Biochemist: Which surface of the target does this nanobody cover? The target is a cyclic nucleotide-binding domain-containing protein from candidate phyla bacteria, possibly just one domain of it.

Target sequence: MLRRRINNKNKMIQILKNIPFFSTLSDQDLQVIAEKVTMEYYPASYTLFNEGDPGDIMYIIKTGSAEVVRNNAIVATLGAGDFFGEMALVSDEPRNATLKITAEMEVLTLKKEDFRHLLETNANIASMVSYEVVKRVNEND

Starting nanobody: DVQLVESGGGLVQPGGSLRLSCAASESITSGDSWAWYRQGPGEQRELVAVILIFGTTNYADSVKGRFTISRDNAKNMVYLLMSNLRPEDTAVYYCNRLLGGPWGQGTQVTVSS

Predicted structure:
């Protein structure tokens, strides 16, 4: 029992470290973010959101798979460990693609509202996340 | 669509200061993040400053400590205070939402050596 709790905690922190916005955060700071993450389940064939929908949730795929559809064409496939919608946490723009679930999905979710409150109360996390935003935008070349 | 008008550029000596302004045609909401970008001759556009939807700011390493981004939601304005300017800061400066829509014409900043 104790070993399972430690492994689950370390597994969540490790998953969060793979997210570019969080990649430079300490384990202590990642634990604060983990407290705002919830687990959701979606069946195959479910459409999670459509191109043009308001975007206010970041998703991290724990299990399952999805197709990213833009302009009626599949432009990517996502599986376990992949994430999408991280920029929804810091911007007010609509989804630029439709996400269709192709295999039953367990997904971790982080809402913009919860993230906003976290950053308002954690100046170090806010500073490091905002720095990663600057780097990410400039590296998109 | 939001229209963006940048102003406040000009010719300035090294070490000088300028304050750029960005007027948005619609209300700026707390639900959006804004940024200043610049493009020097023959260079790609780069982000130099960001202000996130909840007010946190950050900067490219090349301007950190010299530039300050701010906004006034009541006036639909975003600002860039530039101090201790260097010749390498010479560029056309643009504002936009963090993940961008249509660009304005920008405002030219020239730092003469």
């Amino acid at each position: 029992m104790l070993r399972r709790r430690i492994n689950n905690k370390n597994k969540m922190i490790q998953i969060l470290k793979n997210i570019p916005f969080f990649s430079t955060l300490s384990d202590q700071d990642l634990q604060v973010i983990a407290e705002k993450v919830t687990m959701e389940y979606y069946p195959a064939s479910y459409t999670l959101f459509n191109e043009g929908d308001p975007g206010d949730i970041m998703y991290i795929i724990k299990t399952g798979s999805a197709e990213v559809v833009r302009n009626n064409a599949i432009v990517a496939t996502l599986g376990a460990g992949d994430f999408f919608g991280e920029m929804a946490l810091v911007s007010d723009e609509p989804r630029n693609a439709t996400l269709k679930i192709t295999a039953e999905m367990e997904v971790l979710t982080l809402k913009k509202e919860d993230f906003r409150h976290l950053l308002e109360t954690n100046a170090n996390i806010a500073s490091m996340v905002s720095y990663e935003v600057v780097k990410r935008v400039n590296e998109n070349d | 669509d939001v229209q963006l008008v940048e102003s406040g550029g000009g010719l300035v000596q090294p070490g000088g200061s300028l304050r750029l302004s960005c007027a948005a045609s619609e209300s700026i909401t707390s639900g959006d993040s804004w940024a200043w970008y610049r493009q020097g001759p023959g260079e790609q556009r780069e982000l130099v400053a960001v202000i996130l939807i909840f007010g946190t700011t950050n900067y490219a390493d090349s301007v950190k400590g010299r530039f300050t981004i701010s906004r006034d939601n009541a006036k639909n304005m975003v600002y860039l205070l530039m101090s201790n300017l260097r010749p390498e800061d010479t560029a056309v400066y643009y504002c936009n939402r963090l993940l961008g829509g249509p660009w304005g014409q920008g405002t030219q900043v020239t730092v003469s050596s």

Structural biologist: A mostly helical one. The target offers hydrophobic M87, V90, L119, V133, V134 and V137, along with basic R116, polar S130 and an acidic loop carrying D92 and E93. All the structures are computed, and every change in binding is a prediction rather than a measurement.

Biochemist: The first candidate puts G31A+R97K+L98F into the nanobody. What do those positions touch, and what happens?

Structural biologist: G31 in CDR1 grazes the target's S91, D92, K112 and R116. In CDR3, R97 brushes target D92, and L98 rests on M87, V90 and V133. Predicted affinity decreases. No reliable pose emerges, so although phenylalanine may be too bulky there, the mutations' effects cannot be separated.

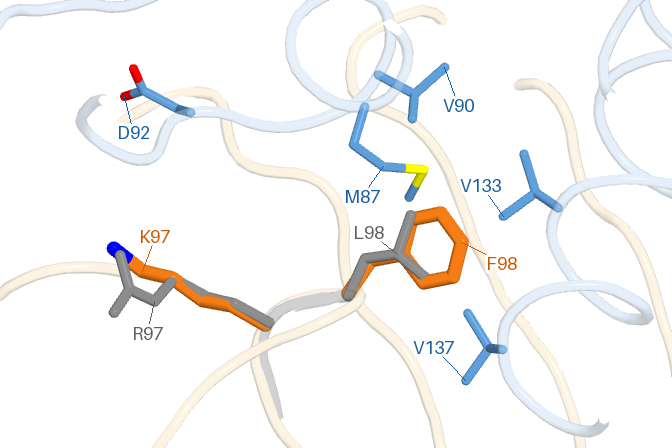
L98F and R97K overlaid on the earlier pose, with old side chains gray, new ones orange and target M87, V90, D92, V133 and V137 blue. In every panel, a dashed line is a polar contact in that particular model; the text counts only contacts that most of the models share.

Biochemist: What about N58T, in CDR2?

Structural biologist: N58 hydrogen-bonds to target S130 and the backbone of S127, and lies against S130 and Y131. Predicted affinity decreases sharply, and the binding mode becomes uncertain. Threonine is shorter and branched, so it probably cannot reach the partners of asparagine's amide.

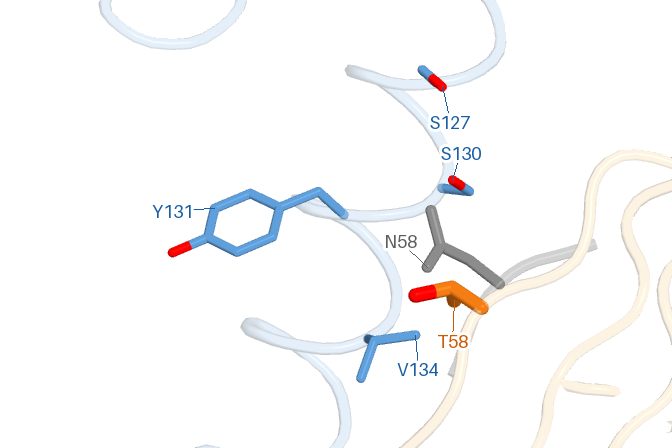
N58T beside target S127, S130, Y131 and V134.

Biochemist: And G31D+D32T+I53L?

Structural biologist: G31 has only its glancing contacts. The binder's D32 hydrogen-bonds to the backbone of target D92, with their negative charges close together, while I53 in CDR2 leans on target K112. Predicted affinity increases, making this the current lead.

D31 now hydrogen-bonds through its backbone to target R116, L53 packs against R116, and T32 only skims D92. The binder's L52 trades target V90 for V129, and N58 loses its bond to S127. Relief of charge repulsion is a plausible reason, though no mutation is tested alone.

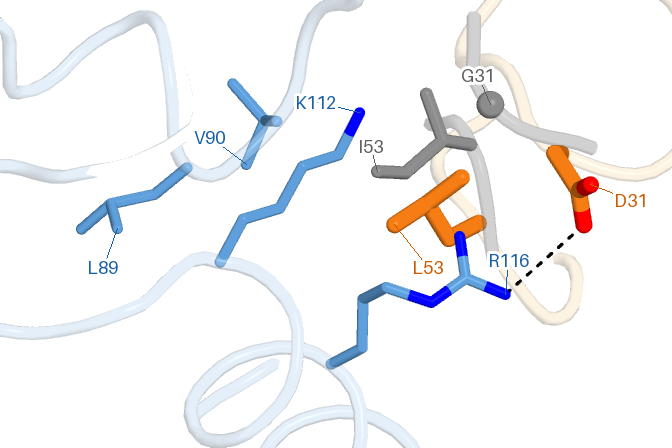
I53L and G31D with target L89, V90, K112 and R116.

Biochemist: How does L53P+R97K+L98P fare on that background?

Structural biologist: In the current lead, L53 contacts target R116, R97 forms a salt bridge with E93, and L98 covers M87, V90 and V133. There is a large decrease in predicted affinity, with no dependable pose. Proline could both remove leucine packing and distort the loops, and the lysine may contribute too.

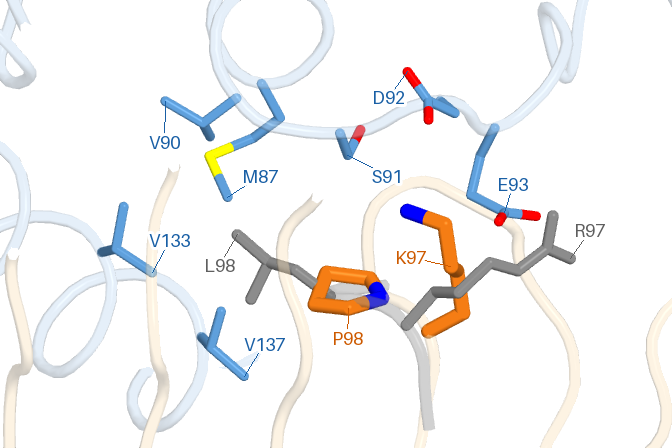
L98P and R97K overlaid on the earlier pose, near target M87, V90, D92, E93 and V133.

Biochemist: What comes of D31R+T32N+G101Y?

Structural biologist: D31 has its backbone bond to target R116, while T32 and CDR3's G101 lightly touch D92 and E93, respectively. Predicted affinity decreases steeply. The nanobody cannot be placed with confidence, so repulsion between the new arginine and target R116 is only one possibility.

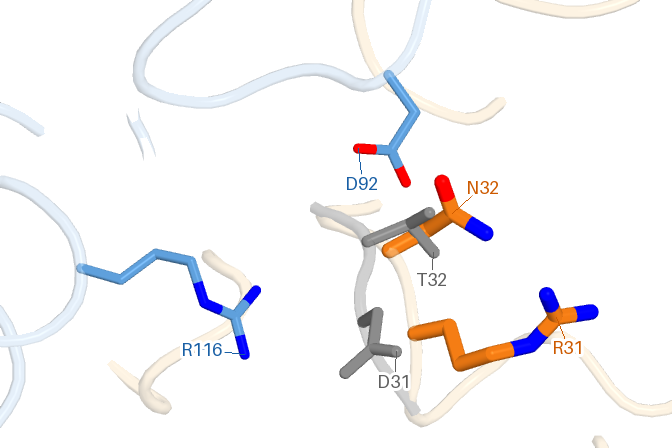
D31R and T32N overlaid on the earlier pose, with target D92 and R116.

Biochemist: What does L99I do?

Structural biologist: L99, in CDR3, sits against target M87. The swap greatly decreases predicted affinity. I99 still meets M87 and adds E93, but other contacts shift: the binder's D31 moves its backbone bond from R116 to K112, R97 gains a salt bridge with D92, and L52 leaves V129. Branching closer to the backbone may change how the whole nanobody sits.

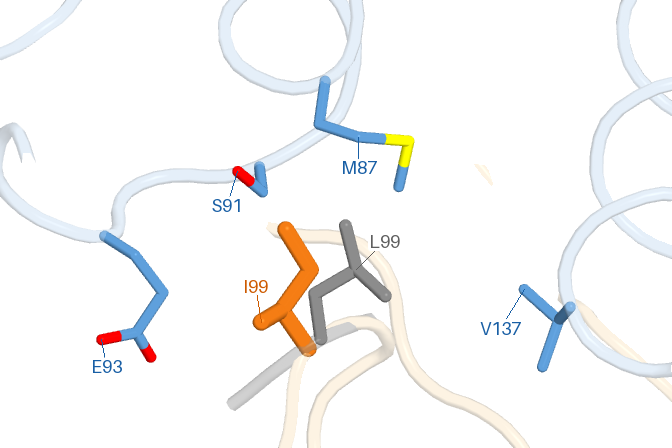
L99I with target M87, S91, E93 and V137.

Biochemist: And R97I?

Structural biologist: R97 is paired with the target's E93, and predicted affinity decreases markedly without it. Isoleucine finds no lasting contact, and neighbouring L98 loses target M87. The likely cost is the salt bridge, which a short, uncharged side chain cannot make.

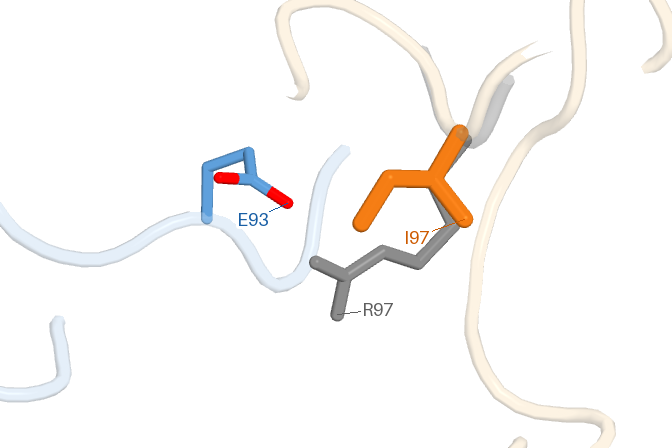
R97I and target E93.

Biochemist: What happens with S33K, in CDR1?

Structural biologist: S33 hydrogen-bonds to the backbone of target V90. Predicted affinity decreases heavily, and no trustworthy pose results. A small hydroxyl can approach a backbone closely, whereas lysine probably lacks the room.

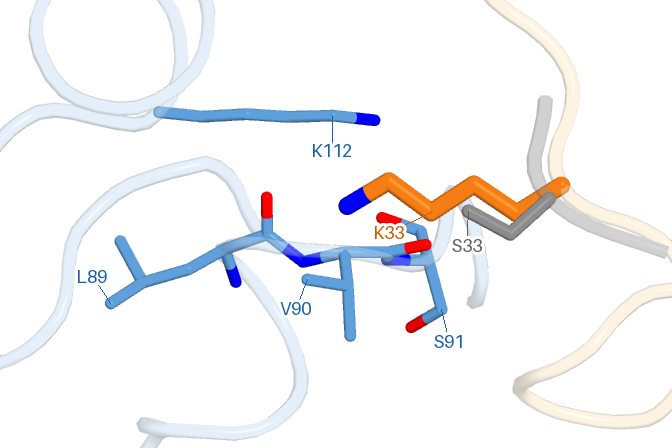
S33K overlaid on the earlier pose, among target L89, V90, S91 and K112.

Biochemist: How about R97L?

Structural biologist: This again replaces the arginine bridging to target E93. The decrease in predicted affinity is large. Leucine makes no persistent contact, and the binder's D31 loses its bond to R116. Since differently shaped hydrophobic residues fare alike, arginine's charge and reach seem to be what matters.

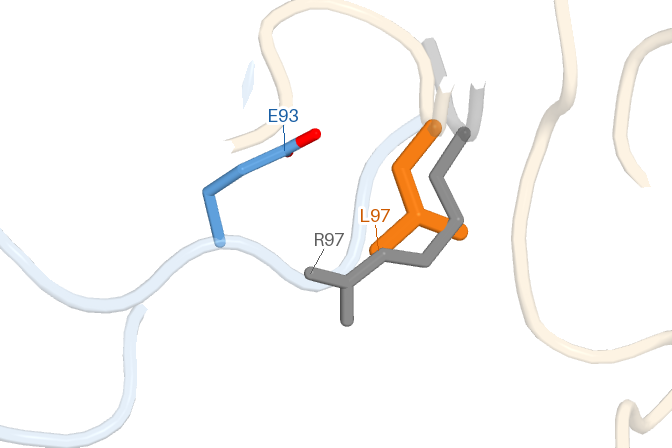
R97L and target E93.

Biochemist: What about F54K+T57Q+L99N?

Structural biologist: In CDR2, F54 lies across target R116 and E120, and T57 just reaches S130. L99 rests on target M87. Predicted affinity decreases strongly, leaving the pose unresolved. Making hydrophobic contact residues polar probably costs packing, and lysine might repel R116, but the blame cannot be divided.

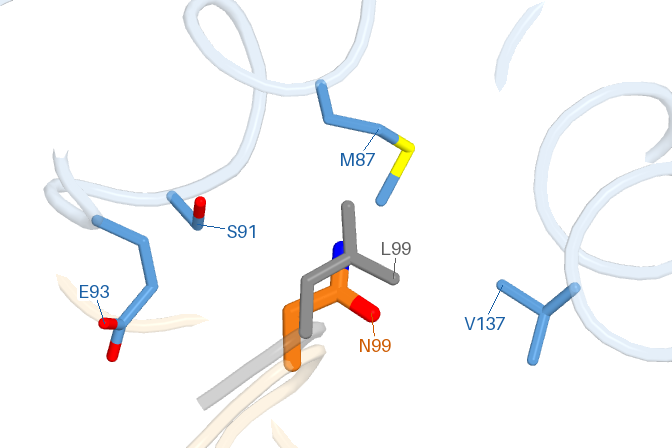
L99N with target M87, S91, E93 and V137.

Biochemist: And G101R?

Structural biologist: G101 makes only marginal contact with target E93. Here predicted affinity increases, so R101 joins the current lead. The arginine itself still only grazes E93, but the binder's F54 gains packing against L119, and L98 gains a backbone hydrogen bond to S91. Longer-range attraction to the acidic loop may help, although the arginine's direct contacts do not explain the gain.

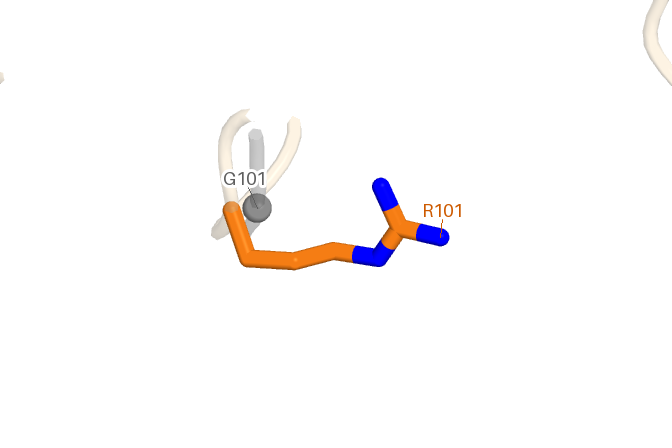
G101R, with no target residue near enough to be drawn.

Biochemist: How does S33L+L98S+R101L compare?

Structural biologist: S33 bonds to the backbone of target V90. L98 covers target M87, V90 and V133 and has that backbone bond to S91, while R101 skims E93. Predicted affinity decreases by a wide margin, with no reliable pose. Losing the hydroxyl at 33, the hydrophobic bulk at 98 or the charge at 101 could each contribute.

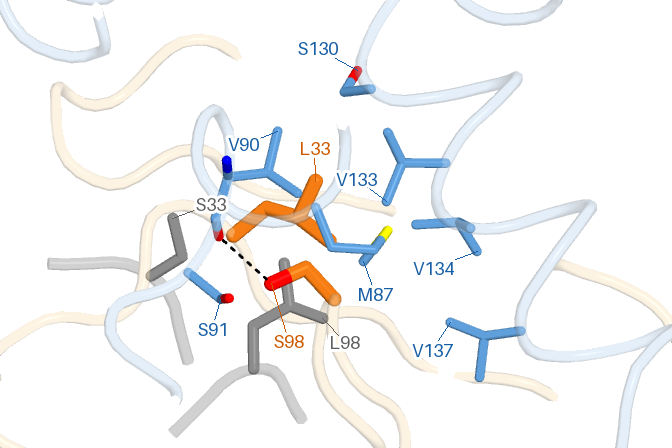
L98S and S33L with target residues including M87, V90, S91 and V133.

Biochemist: What does G100R do?

Structural biologist: G100, also in CDR3, has little contact beyond brushing target E93. The mutation increases predicted affinity and is carried into the current lead. R100 forms a salt bridge with E93, while the binder's R97 switches from E93 to D92. L98 and L99 both settle against target S91, although L98 gives up its V90 contact and its backbone bond. Giving each acidic residue its own arginine probably outweighs those losses.

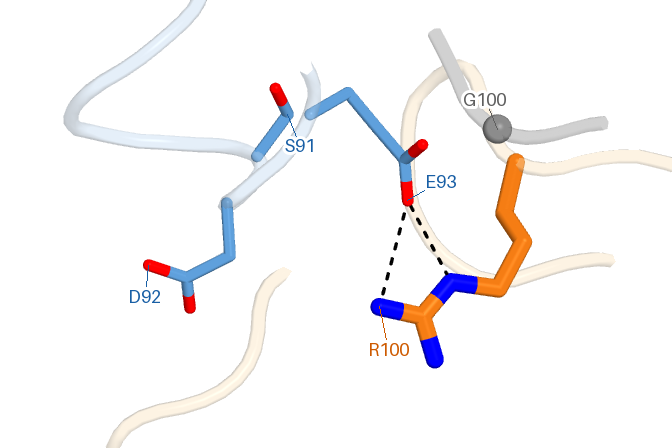
G100R with target S91, D92 and E93.

Biochemist: And L53V?

Structural biologist: By now L53 nestles among target V90, R116 and L119. With valine, predicted affinity decreases sharply. V53 keeps R116 and L119 but misses V90. In the binder's CDR3, R100 loses its bridge to E93, while R97 and L98 gain packing against D92 and V90, respectively. Valine may be too short to keep the nanobody seated the same way.

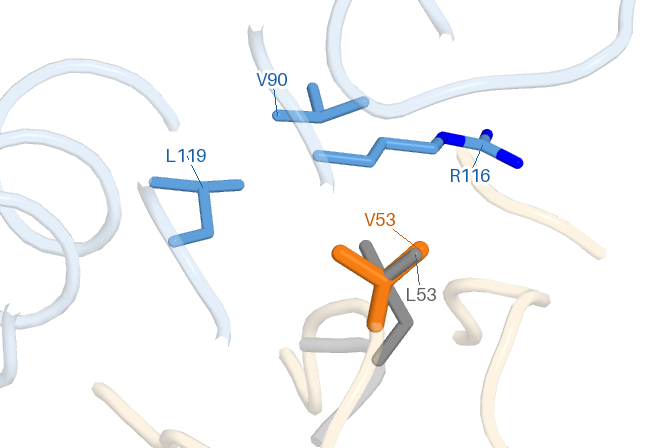
L53V with target V90, R116 and L119.

Biochemist: What about F54Y?

Structural biologist: F54 lies against target R116, L119 and E120. A large decrease in predicted affinity follows. Tyrosine keeps L119 and E120 but loses R116, and CDR3 shows the same changes as with L53V, including the broken R100 salt bridge. Accommodating the added hydroxyl may displace the ring and tilt the binder.

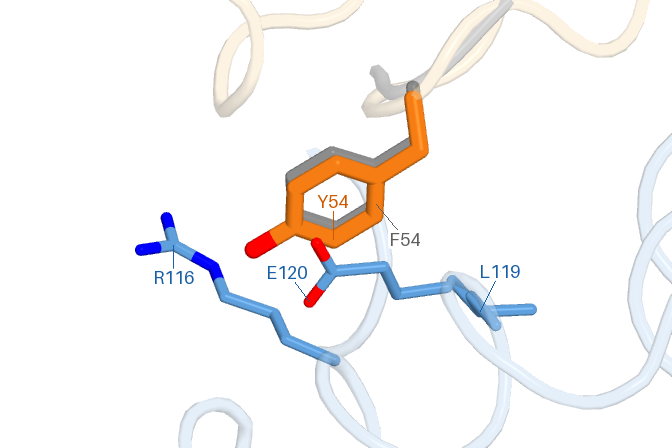
F54Y with target R116, L119 and E120.

Biochemist: And T57I?

Structural biologist: T57 only brushes target S130. Predicted affinity is essentially unchanged, so the current lead keeps threonine. Isoleucine touches S130 just as lightly, which suggests that this side chain contributes little to the interface.

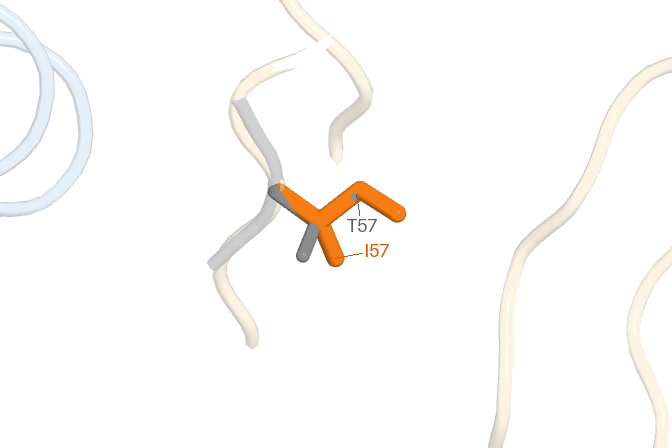
T57I, with no target residue near enough to be drawn.

Biochemist: Which design comes out best overall?

Structural biologist: The one carrying G31D+D32T+I53L+G100R+R101's introducing mutation, G101R. Its predicted affinity is far higher than the starting nanobody's, and its interface is modelled with confidence.

Final sequence: DVQLVESGGGLVQPGGSLRLSCAASESITSDTSWAWYRQGPGEQRELVAVILLFGTTNYADSVKGRFTISRDNAKNMVYLLMSNLRPEDTAVYYCNRLLRRPWGQGTQVTVSS

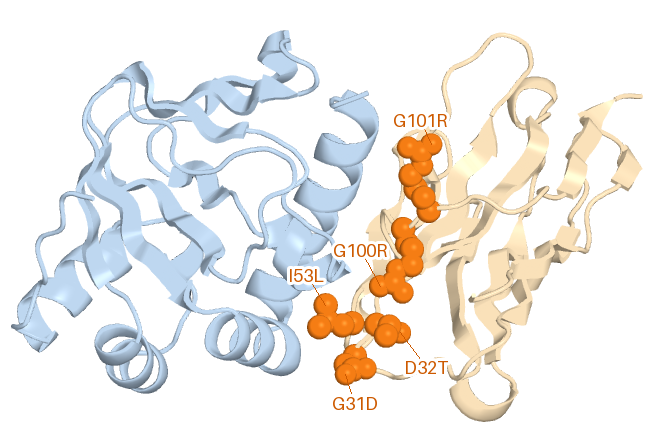
The whole final complex, with the target pale blue, the binder pale orange and side chains that differ from the start as orange spheres.

Biochemist: So what does this target want from a binder?

Structural biologist: The predictions favor positive charge facing the acidic loop: binder R97 paired with target D92, R100 with E93, and R101 nearby. Neutral T32 may help there too, though it arrives together with D31 and L53.

They also favor closely fitted hydrophobic side chains along the helices. Binder L53 and F54 share the patch around target R116 and L119, while L98 and L99 cover M87, S91 and V133. Binder L52 on V129 and framework L47 on V134 and V137 extend that packing, though neither is varied. Compact polar residues supply hydrogen bonds, from binder S33 to the V90 backbone and from N58 to S130.

The predictions argue against aliphatic replacements for R97, long side chains at 33, and probably prolines or polar residues at the packing positions. Even the conservative-looking N58T, L99I, L53V and F54Y greatly decrease predicted affinity, so at those sites exact shape appears to matter as well as chemical class.